# A nanobody against ribosomal silencing factor RsfS

Target, RsfS from Gammaproteobacteria: MQVEEIKSFINEKIDELKARDVLELDVSQKSSFTQCMLICSGNSKQHVRSIAKHVALEAKRSELEMVGIEGEDTGEWVLVDFGDVILHVMTDEQRDHYQIEKLWQ

Starting nanobody, numbered sequentially along the chain: QVQLQESGGGLVQAGGSLRLSCAASGITSSNYIAAWYRQTPGKQRERIAIITPIGVAVYVDSVKGRFTISRDDAKNTMYLQMNSLIPEDTAVYYCNLFVFTSAGPQDFWGRGTQVTVSS

The two are predicted to dock like this:
Amino acid sequence: MQVEEIKSFINEKIDELKARDVLELDVSQKSSFTQCMLICSGNSKQHVRSIAKHVALEAKRSELEMVGIEGEDTGEWVLVDFGDVILHVMTDEQRDHYQIEKLWQ
Amino acid sequence: QVQLQESGGGLVQAGGSLRLSCAASGITSSNYIAAWYRQTPGKQRERIAIITPIGVAVYVDSVKGRFTISRDDAKNTMYLQMNSLIPEDTAVYYCNLFVFTSAGPQDFWGRGTQVTVSS
């Protein structure tokens, strides 16, 4: 599966559940061995879980292989890992605390 | 200037354990995502474990249940506990930090440490 196909799939699925503040971080042009990160926000821990579960479930229904999904128990920061692309679904509190997007804007 | 130093590699018999460490210097916060990669000759470098600042970790299937990634943010040190080692785990292991900086995201790599698992 190509990186662009994985990114397109993830963007479609998170949009279906109204994920907010989608940010793509791709450092491949700055390094030989990097990954693409997609970061989005949910309105609550439950919304974060729902976004991540939806992406994982739809990946199983598609031919898209997934390394794993972790972090659902707290719902504060859930990873959905596709290898070359990793989706991070976070609450606003976690995203603000670590200032991910704001450090370079 | 961020620098990463791996340690803890070496020769071990199958079934054995090793603990790798990755010490980061030149870093002022724990706002990074940490990972371990490994590479065998002739193959691409593979991410085998990743951990967020809040401790959420994902592992590839080949190491799941045997390896544990962890971090000590007070020391800016990341670890990989490797149990039940098999010869297929033989590789150079690299630590990686993905750091959010004021100039944008940057990743940093250690020099690697050799792990050799004998049968």

All structures and binding effects described here come from computer prediction, with no laboratory measurement behind them.

## The CDR2 and CDR3 loops

What happens when the starting nanobody, our first template, takes the mutation P53I in CDR2?

Prediction: The mutant is far less likely to bind, by the model. P53 rests against the target's aromatic W77 and Y98, but with isoleucine no reliable complex emerges. Both residues are nonpolar, so proline's compact ring or its restraint on the backbone may be what matters. The template stays.

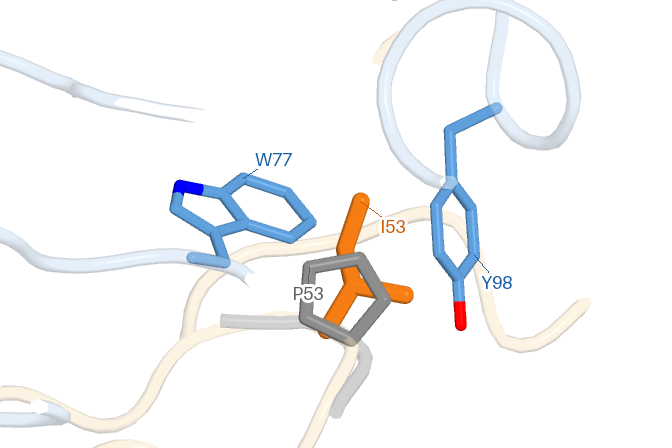
P53I beside target W77 and Y98, with the old side chain gray, the new one orange and target residues blue. In every panel, a dashed line is a polar contact in that particular model; the text follows the consensus of the predictions, so the two can differ.

How about D107L, in CDR3?

Prediction: Computed binding goes up. Aspartate lies against target V27; leucine keeps that contact and also reaches Q29. A hydrocarbon side chain probably suits valine better than a charge that must shed water. Elsewhere, binder Q44 gains a hydrogen bond to the backbone of target S32, while binder P105 leaves V27. This mutant becomes the template.

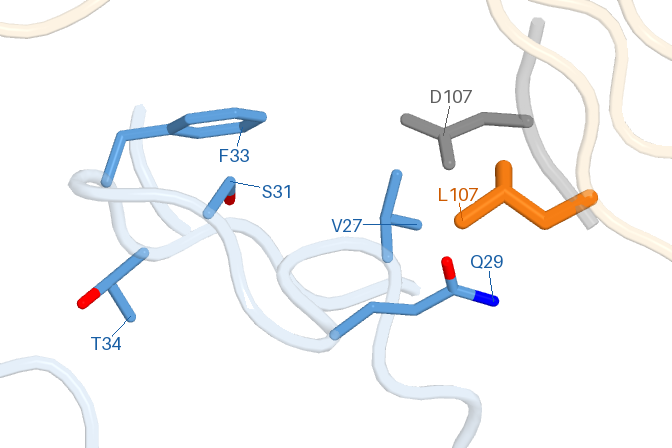
D107L with target V27, Q29 and F33.

Back in CDR2, what does I54Q do?

Prediction: It is predicted to destabilize the complex. Isoleucine touches both W77 and Y98 on the target. Glutamine keeps W77 and forms a hydrogen bond to target E76, but loses Y98. The new polar bond apparently cannot repay the lost nonpolar contact, and I54 stays.

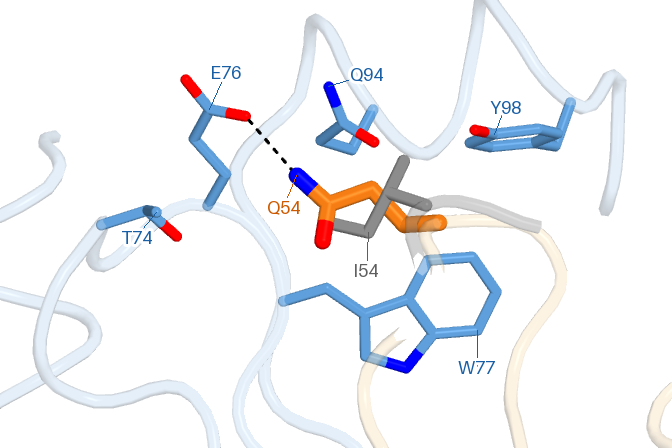
I54Q with target E76, W77 and Y98.

What follows from F100M in CDR3?

Prediction: The mutant is predicted to bind more weakly. The binder's phenylalanine sits against the target's I100, whereas methionine only grazes target L23, Y98 and Q99. A broad, rigid ring seems to fill this hydrophobic site better than a flexible chain. F100 is kept.

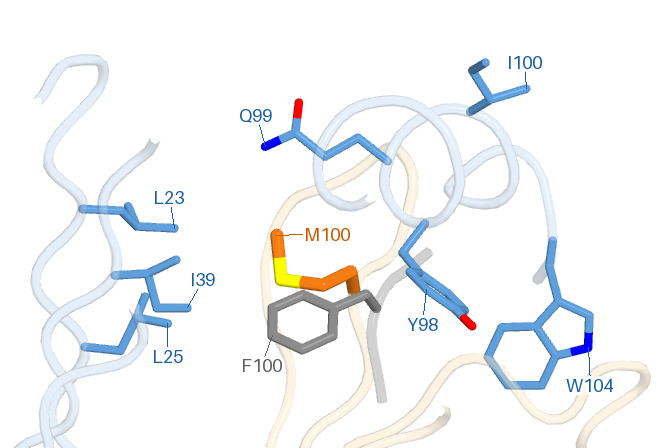
F100M with target L23, Y98, Q99 and I100.

And if the leucine in CDR3 is shortened, with L107V?

Prediction: Computed binding is about unchanged. Valine still meets target V27 but no longer reaches Q29. This suggests that the earlier gain owes more to replacing aspartate with a nonpolar group than to touching Q29. The template keeps leucine.

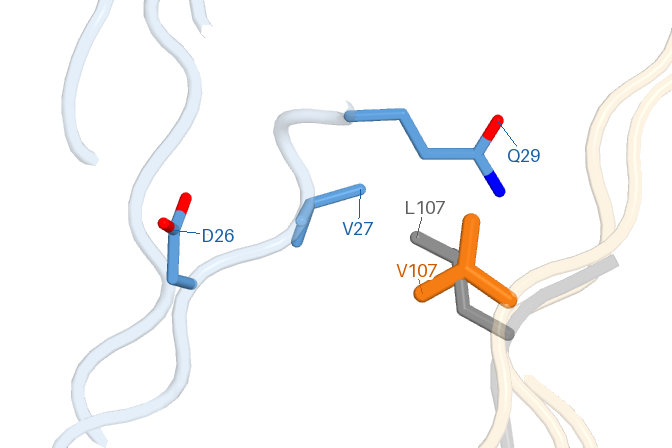
L107V with target D26, V27 and Q29.

What is the effect of A103L, in the same loop?

Prediction: The mutation is predicted to be tolerated, with no clear gain. Alanine has no consistent partner on the target, and leucine merely brushes target W104. Extra hydrophobic bulk presumably earns little unless it is buried. A103 remains.

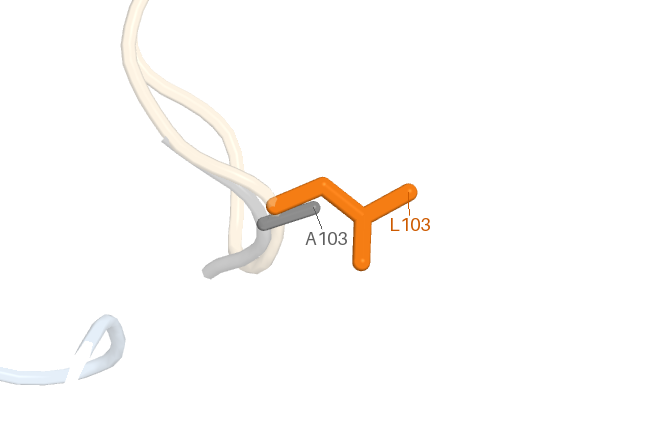
A103L, with no target residue near enough to be drawn.

## Around the target's W77 and Y98

How does the template respond to P53Y and I54T together in CDR2?

Prediction: The pair is predicted to be severely damaging. Both original residues lie against target W77 and Y98, and the mutant has no dependable docking position. Tyrosine may crowd the site, and threonine offers less nonpolar surface, but their effects cannot be separated. Neither is adopted.

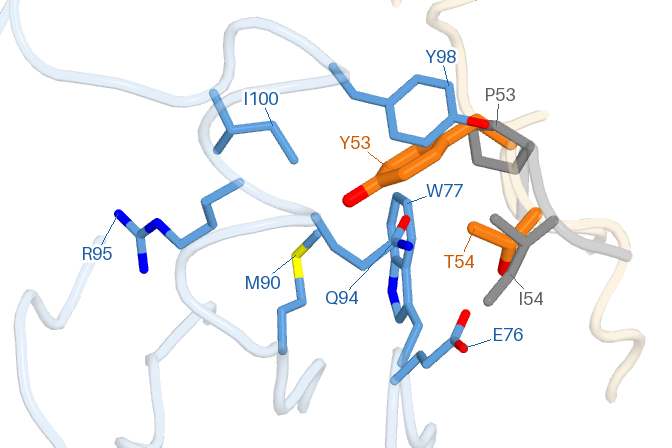
P53Y and I54T laid onto the template's pose, with target W77, Q94 and Y98.

What does P53I do now that the template carries L107?

Prediction: Computed binding drops sharply. This time a complex is modelled, with isoleucine touching target W77 and Y98 just as proline does. Binder V56 loses target L79, and the Q44 bond to target S32 disappears. These changes hardly explain so large a drop, though a shift in loop shape is plausible. Proline stays.

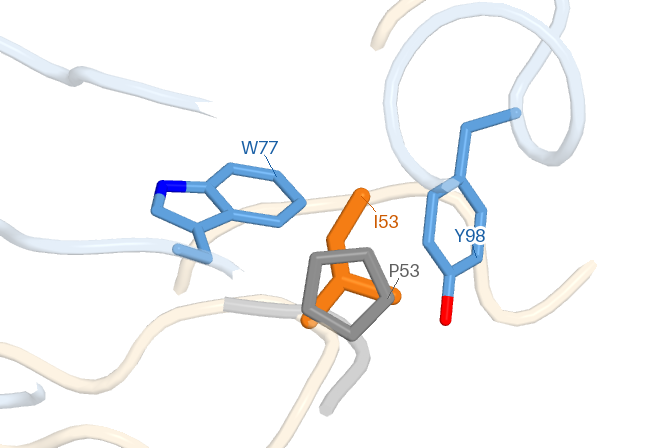
P53I with target W77 and Y98.

Over in CDR1, what comes of N31M?

Prediction: By the model, the mutant is less likely to bind. Asparagine touches target Y98; methionine does too, and adds Q99, so lost packing is not the explanation. In the starting complex, N31 also hydrogen-bonds to the Y98 backbone, which a methionine side chain cannot do. That may matter, although the bond is not evident in the current template. N31 is retained.

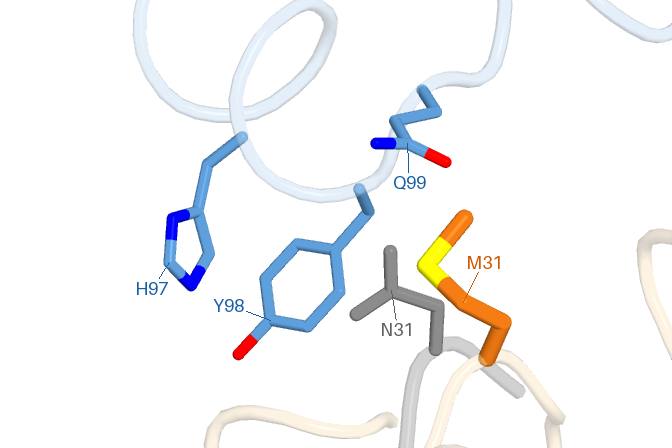
N31M with target H97, Y98 and Q99.

## CDR3 and CDR2 across the target's sheet

What if CDR3 takes both F98G and L107N?

Prediction: Together they are predicted to destabilize the complex greatly. The binder's F98 covers target L25, V27 and M37, with L107 against V27 and Q29 alongside. The mutant cannot be placed with confidence. Deleting the ring and making its neighbor polar probably strips the cover from this hydrophobic patch, though each mutation's share is unknown. The template stands.

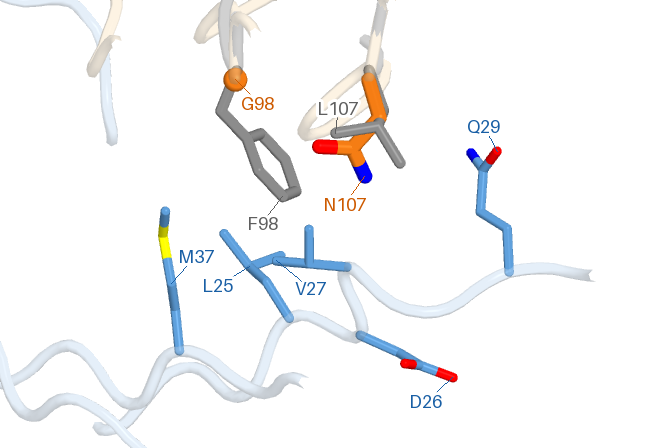
F98G and L107N laid onto the template's pose, with target L25, V27, Q29 and M37.

How does P53Y in CDR2 fare alongside F100L in CDR3?

Prediction: Binding becomes much less likely in the model. The template sets P53 against target W77 and Y98, and F100 against target I100, but the mutant yields no trustworthy arrangement. Both positions are sensitive to other single mutations, so either could be responsible. Both are left as they were.

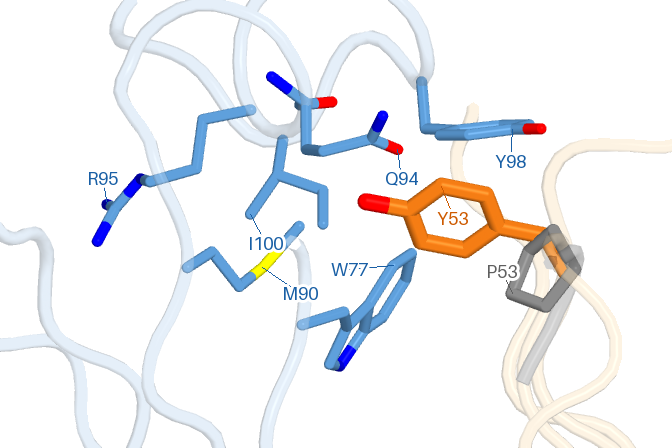
P53Y laid onto the template's pose, with target W77, Y98 and I100.

## CDR2 and its surroundings

What about T52N, just before the CDR2 proline?

Prediction: This mutant is predicted to bind more tightly. Threonine touches target W77 and L79, while asparagine here touches only W77. Further along, binder V58 gains target V67 and G68, so the loop may settle differently, but the local contacts do not explain the gain. The Q44 bond to target S32 is lost, which suggests it is dispensable. T52N joins the template.

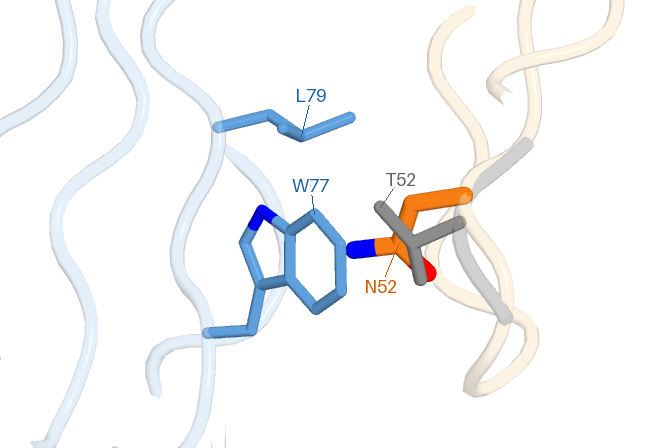
T52N with target W77 and L79.

What happens with I33T in CDR1 plus G104E in CDR3?

Prediction: The combination is predicted to be advantageous. Isoleucine lies against target M37, whereas threonine only skims the polar Q35 and H88. Glycine barely meets target L103, and glutamate has no lasting partner. Elsewhere, binder F98 gains target Q35 and binder R47 gains contact with target G83, while binder F100 loses L103. A small repositioning may be involved, but neither mutation can be credited alone. Both are carried forward.

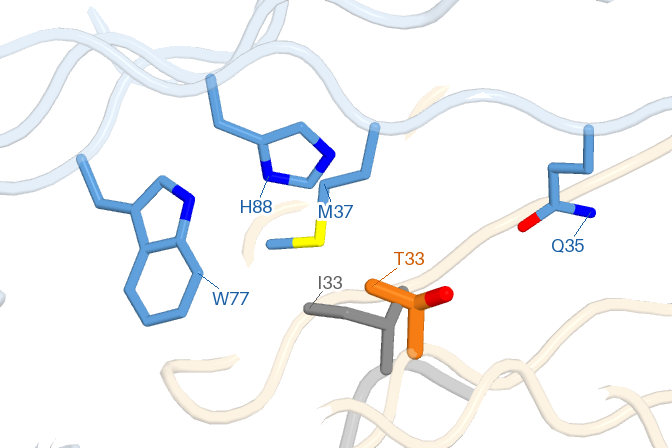
I33T with target Q35, M37, W77 and H88.

Returning to CDR2, what does N52A do?

Prediction: The model finds binding about equally likely. In this template asparagine touches both W77 and L79 of the target, and so does alanine. Contacts trade off elsewhere: binder R47 gains a hydrogen bond to target Q35, and binder N31 loses its bond to the target's Y98 backbone. The amide at 52 seems unnecessary, so the earlier gain may reflect removing threonine's branched side chain. N52 stays.

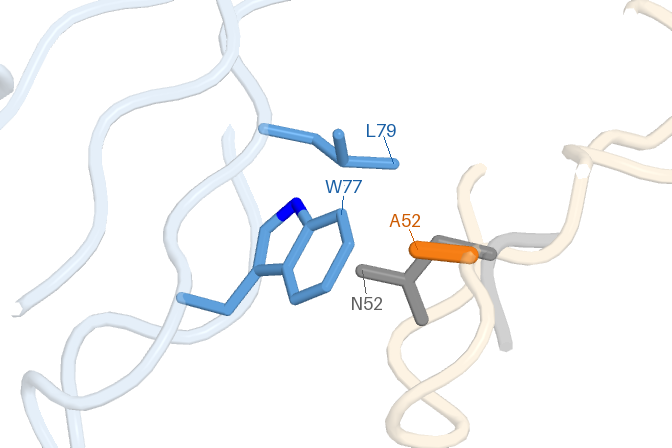
N52A with target W77 and L79.

And V56S, further along that loop?

Prediction: Computed binding goes down. Valine spans target E70, G71 and L79, but serine keeps only E70. Although the site includes an acidic residue, it appears to reward nonpolar surface that reaches the leucine. V56 is kept.

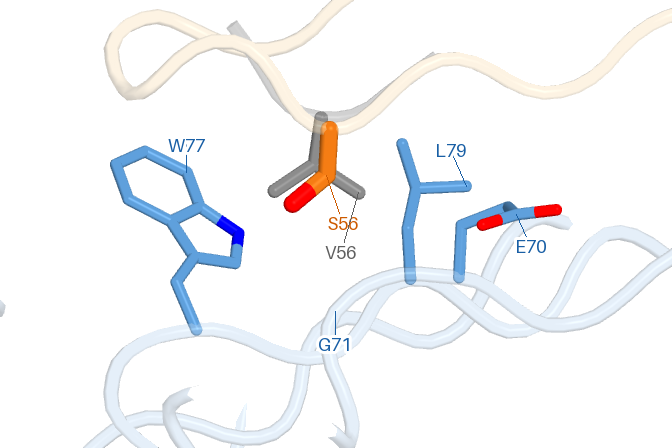
V56S with target E70, G71 and L79.

## CDR3 near the target's M37 and I100

What do N96D and F100L do together in CDR3?

Prediction: The mutant is predicted to bind far more weakly. Asparagine just reaches target Q35, whereas aspartate lies against target F33. Leucine keeps target I100 but exchanges M37 for I39. In the binder's framework, Y37 loses its hydrogen bond to Q35, R45 leaves F33 and R47 loses packing against target G83. A charge beside an aromatic ring and a smaller side chain at 100 could both contribute. The template is unchanged.

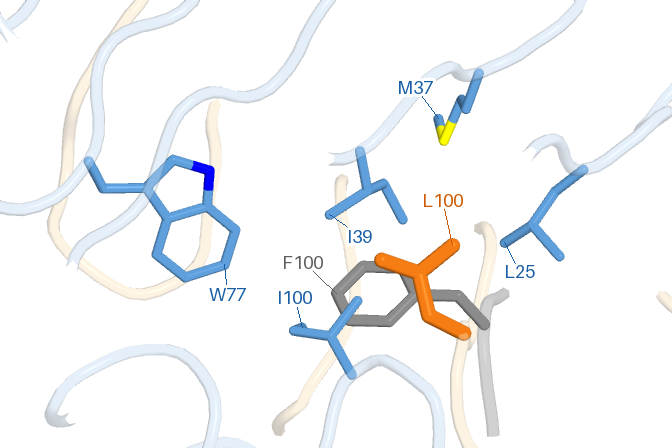
F100L with target M37, I39 and I100.

What results from pairing P53Y in CDR2 with F100D in CDR3?

Prediction: These mutations are predicted to be highly damaging. P53 normally meets target W77 and Y98, and F100 meets target M37 and I100; the mutant finds no convincing fit. Aspartate would be costly to bury among those hydrophobic residues, but every mutant containing P53Y fares badly, so the cause is unresolved. Neither is kept.

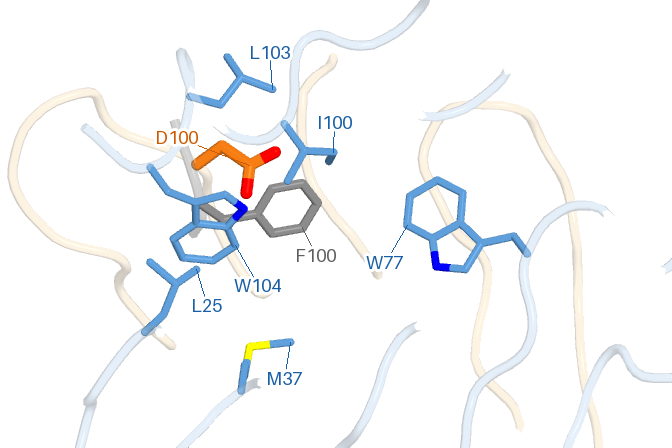
F100D laid onto the template's pose, with target L25, M37 and I100.

## The interface as a whole

The best design carries I33T, T52N, G104E and D107L. It has a confidently modelled interface and is predicted to bind far more tightly than the starting nanobody.

Its sequence: QVQLQESGGGLVQAGGSLRLSCAASGITSSNYTAAWYRQTPGKQRERIAIINPIGVAVYVDSVKGRFTISRDDAKNTMYLQMNSLIPEDTAVYYCNLFVFTSAEPQLFWGRGTQVTVSS

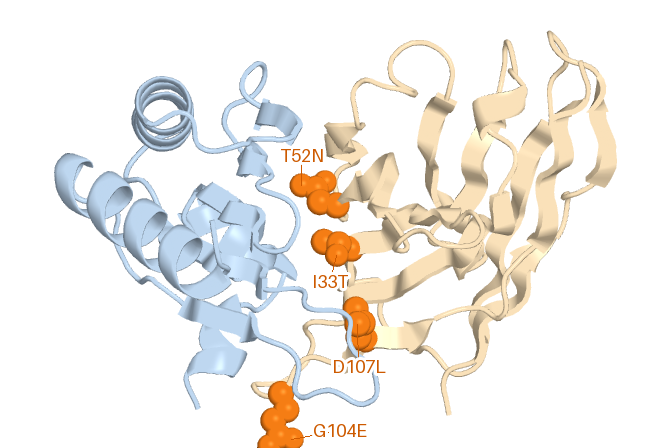
The final complex, with the target pale blue, the binder pale orange and side chains that differ from the start as orange spheres.

So what does RsfS want from a binder? The predictions favor close nonpolar contact on two patches. At target W77, Y98 and L79, they favor the binder's proline at 53 and hydrophobic residues at 54 and 56. Asparagine or alanine serves at 52, and asparagine is preferred to methionine at 31.

Across target L25, V27, M37 and I100, they favor phenylalanine at binder position 100 and leucine or valine at 107. The binder's F98 also covers this patch, though it is never mutated alone. T33 and E104 are supported only as a pair.

Other modelled contacts are not tested directly. Binder R47 forms a salt bridge with target D81, Y37 hydrogen-bonds to target Q35, R45 and W109 meet target F33, and V58 lies across target V67, G68, E70, L79 and D81.

The predictions argue against replacing P53, giving up the ring at 100, putting polar residues at 54 or 56, and leaving aspartate at 107. Added bulk at the edge of the interface, as at binder position 103, brings no computed benefit.